# Changing a nanobody against a helix-turn-helix transcriptional regulator

The target was a helix-turn-helix transcriptional regulator from the Terrabacteria group: MDQSEKLLMSIENILSVASDLVDEVARLKSVEEECKILKEKVFMSQLTQAEREVFALAIDGHSISEIQDILHKEESTIKNQRKSILKKLNTSSITEAVQQFQNLHQEPSEKLIRIS

The starting nanobody, numbered sequentially along its chain: QVQLQESGGGLVQPGGSLRLSCAASGTFLFLIDMGWYRQAPGKERELVASISGFSRIQYAESVEGRFTISRDNVKNTLYLQMNSLKPEDTAMYYCRDLSTKSWGQGTQVTVSS

The two are predicted to dock like this:
Amino acid sequence: MDQSEKLLMSIENILSVASDLVDEVARLKSVEEECKILKEKVFMSQLTQAEREVFALAIDGHSISEIQDILHKEESTIKNQRKSILKKLNTSSITEAVQQFQNLHQEPSEKLIRIS
Amino acid sequence: QVQLQESGGGLVQPGGSLRLSCAASGTFLFLIDMGWYRQAPGKERELVASISGFSRIQYAESVEGRFTISRDNVKNTLYLQMNSLKPEDTAMYYCRDLSTKSWGQGTQVTVSS
């Protein structure tokens, strides 16, 4: 086998490995997305459908008056749903509840992992 | 039943910008997973960007950094802001509820030098 044939075979092997890595990255991204969806579903399972509607709009940054207008509900209903959300999520504010939801997609701290 | 109407397509020069709109009725967009798809001539439809009912956003690698998906919950309208457009972005663009198989009419985006 001459030197140019050996080089071509090496190039072909490198390209094959690169192709396999690209496929594996795509697969891992798909699994990661499925995991994110499941975490959101588990988090939201604590809430009723009406509470999920209010919370989804809070995640988007809407005020109580905007949520009232979008959902066509009375202010007292929205305030009661917010109280229920805070109690179920064990949080003191809607801002804290939204942050808790947003943290579902963060990796655990490296420091916490090394302590055990 | 969800009714979707795309608009905002057109002819634009490379490097230009367009904003696509998808007006929805029959449900709140913030409750469902929505996406923008595109189909270039002779190619399969591909997902370009998605936004979940809880505002989690994804982009295809080819458009990341150039395209922005967003939702206006008051108007119940989905947007795709397309910046730094390239000829390869030329396609028919569709908005879609990701849980169904229904397609709208689409809006044509053409990027030509």

Every structure and binding outcome here was predicted, and nothing was measured.

## 1. S55G and S99D

Let's begin with two of the binder's serines. Ser55, in CDR2, hydrogen-bonded to target Asp60, while Ser99, in CDR3, had no steady partner.

The modelled interface after S55G and S99D was plausibly less stable, so the starting design remained our baseline. The variant could not be placed reliably on the target. Losing the hydroxyl that reached Asp60 may have mattered, but so may the added charge.

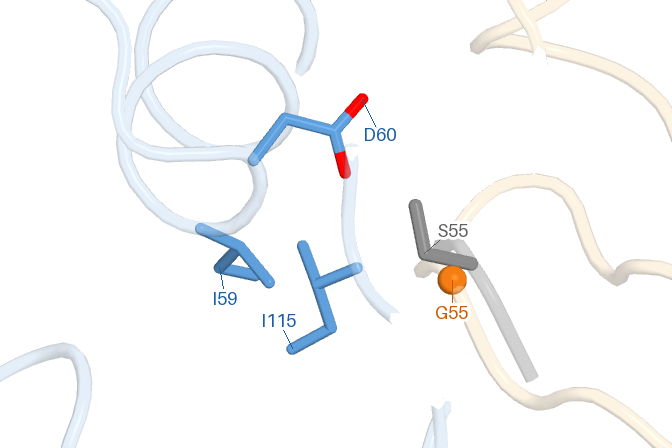
S55G near target Ile59 and Asp60, with the old side chain in gray, the new in orange and target residues in blue. In every panel, a dashed line is a polar contact in that particular model; the text goes by what most predictions agree on, which may be fewer bonds.

## 2. F54G

Next door in CDR2, binder Phe54 rested against target Met44, Ala56 and Phe101. Glycine has no side chain at all.

Adding F54G was predicted to make binding far weaker, and no trustworthy pose emerged. Presumably nothing in this version of the loop could cover the hydrophobic patch once the ring was gone.

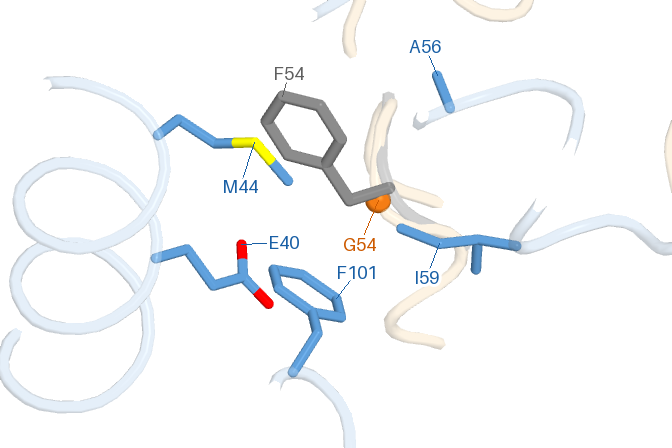
F54G laid onto the earlier pose, near target Met44, Ala56 and Phe101.

## 3. F30Y and R56Y

Binder Phe30, in CDR1, lay against target Glu53, Ala56, Leu57 and Leu71. Binder Arg56, in CDR2, formed salt bridges with target Glu33 and Glu40 and touched Lys36 and His105.

The double-tyrosine variant was expected to lose affinity, and its placement was uncertain. It added a hydroxyl among largely nonpolar neighbours and removed a charge beside acidic ones. Either could have been the cost.

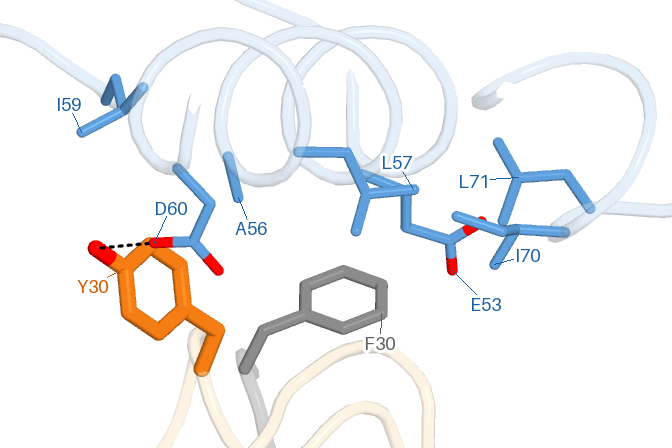
F30Y among target Glu53, Ala56, Leu57 and Leu71.

## 4. L31M, S52Y, G53L and Q58K

In CDR1, binder Leu31 touched target Glu53. In CDR2, Ser52 grazed target Glu40, Gly53 grazed target Ala56, and Gln58 hydrogen-bonded to target Glu33.

The short version for these changes: likely better binding. All four went into the new baseline.

Binder Met31 now reached target Arg52 as well as Glu53, perhaps thanks to its longer, flexible chain. Binder Tyr52 and Leu53 found no steady partners, and Lys58 only brushed target Glu33. Those contacts explained little, and no single change could take the credit.

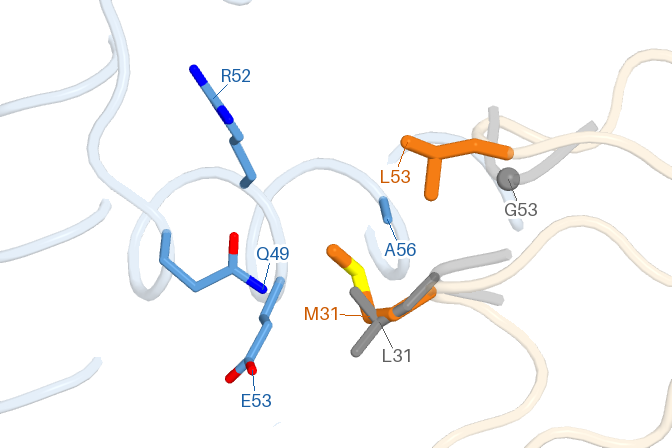
L31M and G53L, with target Gln49, Arg52, Glu53 and Ala56.

## 5. F30Y

Now we come to F30Y alone. In this baseline, binder Phe30 sat against target Glu53, Ala56 and Leu57.

Against the target, the variant was predicted to perform far worse than the baseline, with no dependable pose. Notice that the only difference was a hydroxyl. The site probably lacked either room for it or a partner to repay its loss of water.

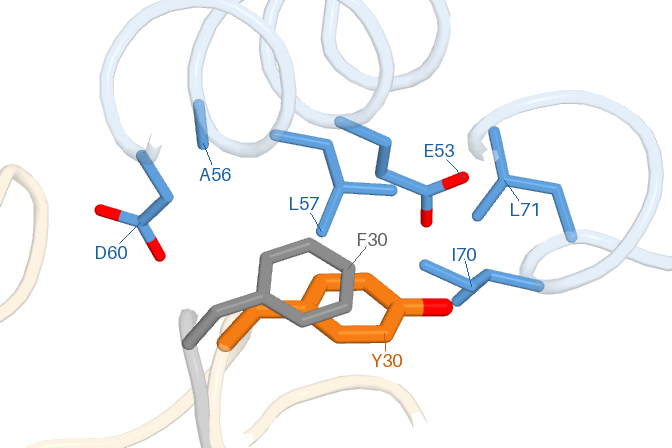
F30Y beside target Glu53, Ala56 and Leu57.

## 6. F54D and S55G

Binder Phe54 covered target Met44, Ala56, Ile59 and Phe101, and binder Ser55 still hydrogen-bonded to target Asp60.

We could flag this pair as probably far looser than the baseline, and the model settled on no convincing complex. An aspartate would plausibly be unwelcome on a hydrophobic patch near target Glu40 and Asp60, though the serine's hydrogen bond was removed too.

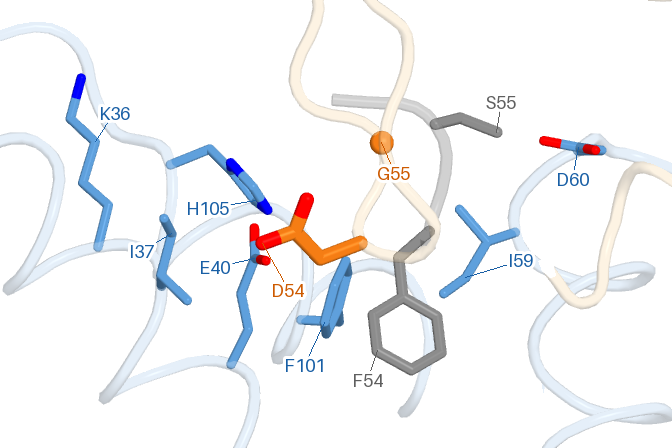
F54D and S55G laid onto the earlier pose, near target Glu40, Ile59, Asp60 and Phe101.

## 7. R56S

Here a long, charged side chain became a short, neutral one. Binder Arg56 had bridged target Glu33 and Glu40 while leaning on Ile37 and His105.

The modelled interface after R56S was plausibly about as stable as before, and the baseline stood. Binder Ser56 hydrogen-bonded to target Glu33, and binder Phe28 picked up target Glu53. The salt bridges seemed dispensable in this setting, perhaps because a hydrogen bond could partly replace them.

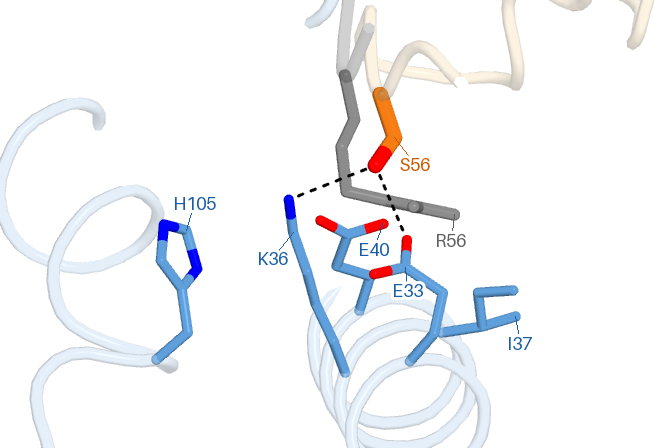
R56S with target Glu33, Ile37, Glu40 and His105.

## 8. F28S and L53G

Binder Phe28, in CDR1, touched target Leu71. Binder Leu53 had no steady contact, and this change returned it to glycine.

Adding F28S and L53G was expected to weaken binding greatly. The nanobody shifted: its Ser28 met target Glu53, and its Gly53 skimmed target Ile37, Glu40 and Lys41. Binder Phe30 left target Glu53 and Leu57 for Met44, while binder Met31 left target Glu53 for Glu40 and Lys41. Either the lost ring or a looser CDR2 might have let it slide.

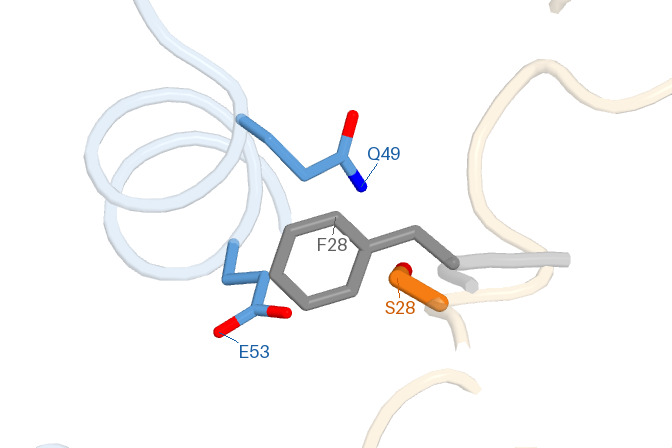
F28S near target Gln49 and Glu53, with the old binder laid onto the new pose.

## 9. F28V, M31V, F54L and R56Y

In CDR1, binder Phe28 touched target Leu71, and Met31 touched target Arg52 and Glu53. In CDR2, Phe54 covered the patch around target Met44, and Arg56 paired with target Glu33 and Glu40.

This variant was predicted to lose much of its affinity and could not be positioned with confidence. Shrinking several hydrophobic side chains while dropping a charge may have removed too much at once.

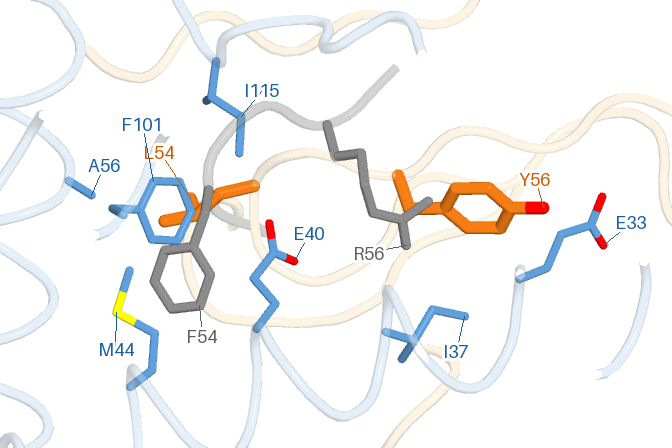
R56Y and F54L near target Glu33, Glu40, Met44 and Phe101.

## 10. R56H

Back to binder Arg56, with its salt bridges to target Glu33 and Glu40 and its contacts with Ile37 and His105.

The short version for R56H: likely better binding, and so a new baseline. Binder His56 lay against target Glu40 and hydrogen-bonded to it, while binder Phe28 gained target Glu53. The compact polar ring may have fitted well here. Phe28's new contact was unlikely to be the whole answer, since R56S had produced it too.

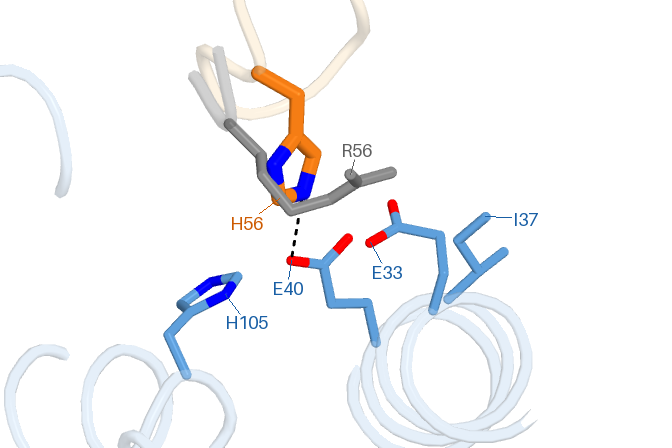
R56H with target Glu33, Ile37, Glu40 and His105.

## 11. F28K, F30M, S55H and H56S

Binder Phe28 now touched target Glu53, Ile70 and Leu71, and binder Phe30 touched target Glu53, Ala56 and Leu57. In CDR2, Ser55 just reached target Asp60, and His56 bonded to target Glu40.

Against the target, this variant was predicted to fare far worse than the baseline, and no credible pose appeared. I would suspect the loss of both CDR1 rings, although the CDR2 changes could have contributed.

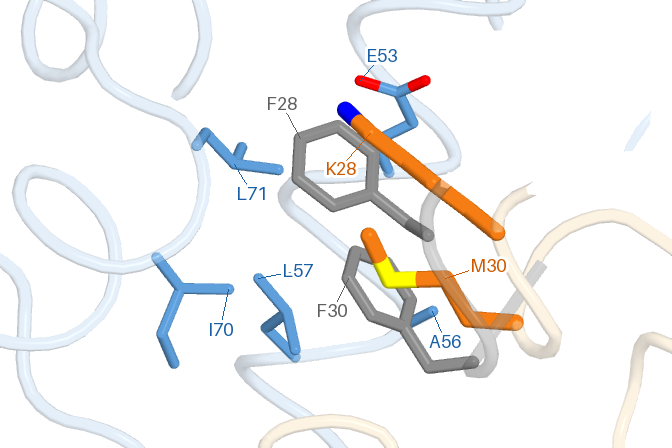
F30M and F28K among target Glu53, Leu57, Ile70 and Leu71.

## 12. F54G

This time F54G was made with binder Tyr52, Leu53 and His56 around it. Phe54 had been touching target Glu40, Met44, Ala56 and Phe101.

We could flag F54G as probably far looser than the baseline. The variant found no reliable placement, suggesting that this loop also depended on the ring to cover the patch.

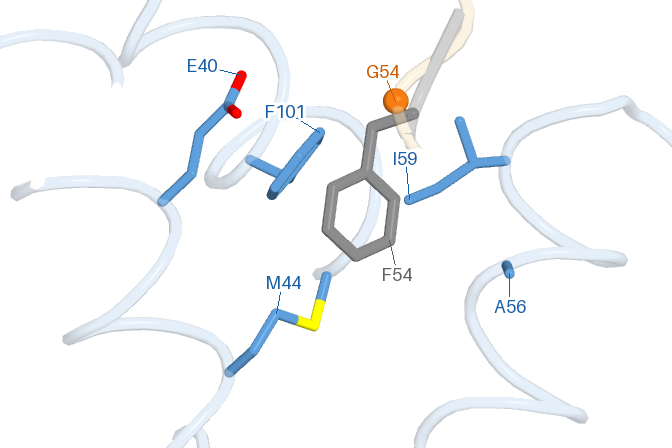
F54G laid onto the earlier pose, beside target Glu40, Met44, Ala56 and Phe101.

## 13. F30L

Binder Phe30 spanned target Glu53, Ala56 and Leu57. Leucine keeps the hydrophobic character in a smaller, branched shape.

The modelled interface after F30L was plausibly far less stable. Binder Leu30 kept only target Leu57. So being hydrophobic was apparently not enough, and the site seemed to need the ring's broad, flat face.

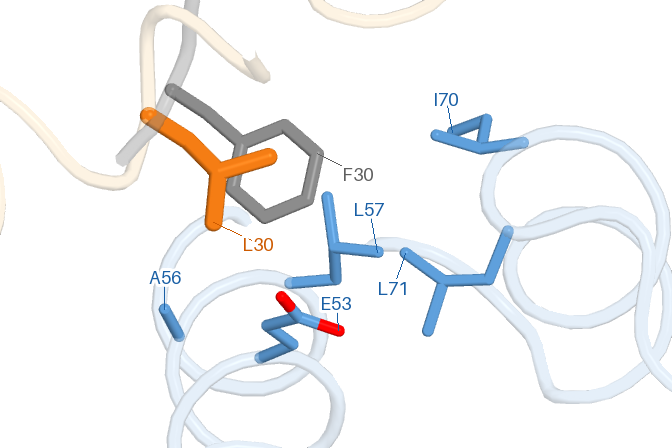
F30L beside target Glu53, Ala56 and Leu57.

## 14. F28L, F30K, F54L and H56N

Binder Phe28 lay by target Glu53, Ile70 and Leu71, and Phe30 by target Glu53, Ala56 and Leu57. Binder Phe54 covered the patch around target Met44, and His56 bonded to target Glu40.

Adding these changes was expected to make binding far weaker, and the complex could not be modelled confidently. Lysine beside target Leu57 was one plausible cause, but every one of these positions had lost a ring.

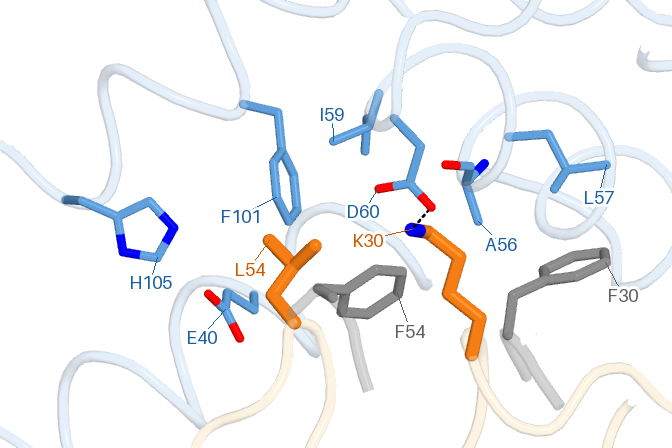
F30K and F54L near target Ala56, Leu57 and Phe101.

## 15. F30I and H56F

Again binder Phe30 started against target Glu53, Ala56 and Leu57, and binder His56 against target Glu40.

The variant was predicted to lose a great deal of affinity. Binder Ile30 held target Ala56 and Leu57 but missed Glu53. Binder Phe56 met target Glu33, Lys36 and Ile37, without the bond to Glu40.

Elsewhere, binder Tyr52 reached target Ile37 and binder Lys58 formed a salt bridge with target Glu33. Those gains apparently could not offset the smaller side chain at 30, the lost hydrogen bond, or both.

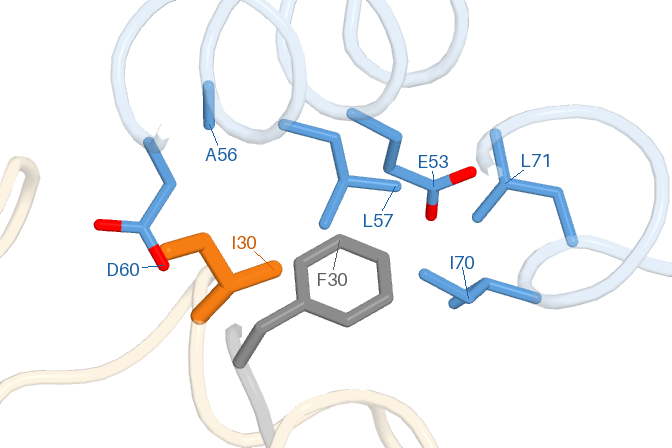
F30I with target Glu53, Ala56 and Leu57.

## 16. F54G and H56R

Binder Phe54 touched target Glu40, Met44, Ala56 and Phe101, and binder His56 hydrogen-bonded to target Glu40.

The short version for F54G with H56R: likely better binding. Both changes entered the baseline.

Binder Gly54 merely skimmed target Ile59, Asp60 and Phe101, but binder Leu53 now lay on target Met44, and binder Tyr52 on target Glu33 and Ile37. Binder Arg56 bridged target Glu33 and Glu40 and touched His105 and the like-charged Lys36.

Why did glycine work here? Variant 2 had the arginine without Tyr52 and Leu53, and variant 12 had those two without the arginine. My reading is that glycine let its neighbours settle onto the target, provided arginine held the loop in place.

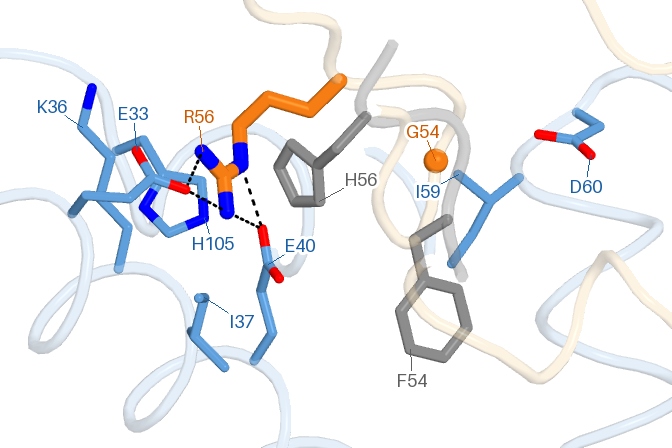
H56R and F54G near target Glu33, Lys36, Glu40, Asp60 and His105.

## 17. D33M

Binder Asp33, in CDR1, made only glancing contact with target Ile37 and Lys41.

Against the target, the D33M variant was predicted to perform far worse than the baseline, with no secure pose. Such faint contacts did not explain so large a loss. The aspartate may have supported the loop or complemented the charge of target Lys41.

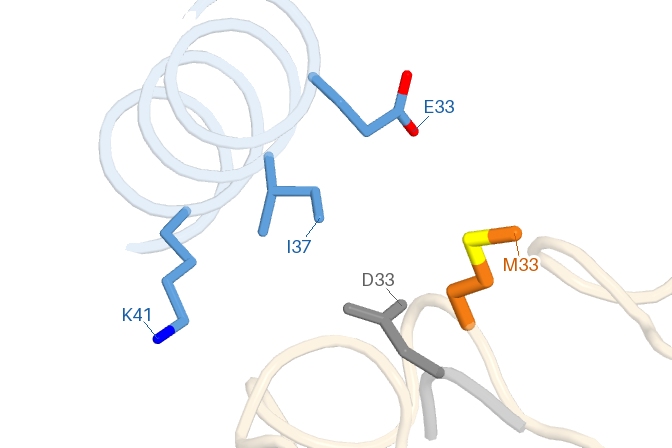
D33M near target Glu33, Ile37 and Lys41.

## What the target asked of a binder

The best design overall was variant 16, carrying L31M, S52Y, G53L, F54G and Q58K. It had a confidently modelled interface and was predicted to bind far better than the start.

Its sequence: QVQLQESGGGLVQPGGSLRLSCAASGTFLFMIDMGWYRQAPGKERELVASIYLGSRIKYAESVEGRFTISRDNVKNTLYLQMNSLKPEDTAMYYCRDLSTKSWGQGTQVTVSS

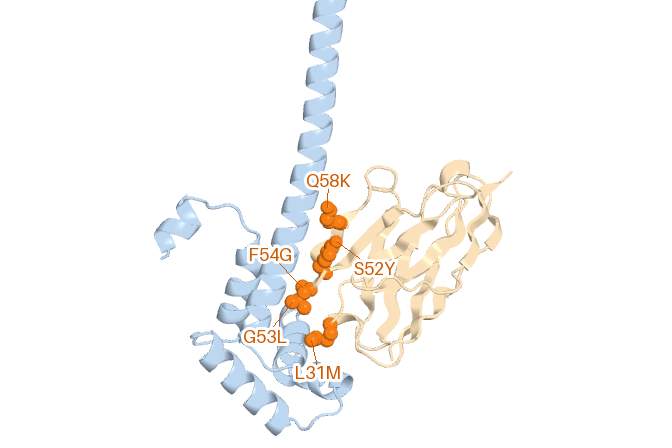
The final complex, with the target pale blue, the binder pale orange and side chains that differ from the start as orange spheres.

So what did the predictions favor? First, phenylalanine at binder position 30, against target Glu53, Ala56 and Leu57. Tyrosine and leucine were each very costly there. Beside it, the best design kept Phe28 on target Leu71 and Met31 on target Arg52 and Glu53, though neither was tested alone.

Second, they favored hydrophobic cover for target Met44 and Phe101. Binder Phe54 supplied it, or Leu53 did when accompanied by Tyr52, Gly54 and Arg56.

Third, they favored hydrogen-bond donors and positive charges facing the target's acids. Binder Tyr52, Arg56 and Lys58 met target Glu33, with Arg56 also reaching Glu40, and binder Ser55 met target Asp60. The binder's framework contributed too, although it was never varied: Arg71 and Asn73 engaged target Asp60, Asn73 also met target Leu57 and His62, and Val74 touched target Ile70.

Finally, the predictions argued against shrinking the CDR1 rings, replacing binder Asp33 with methionine, or removing Phe54 without a loop able to cover for it.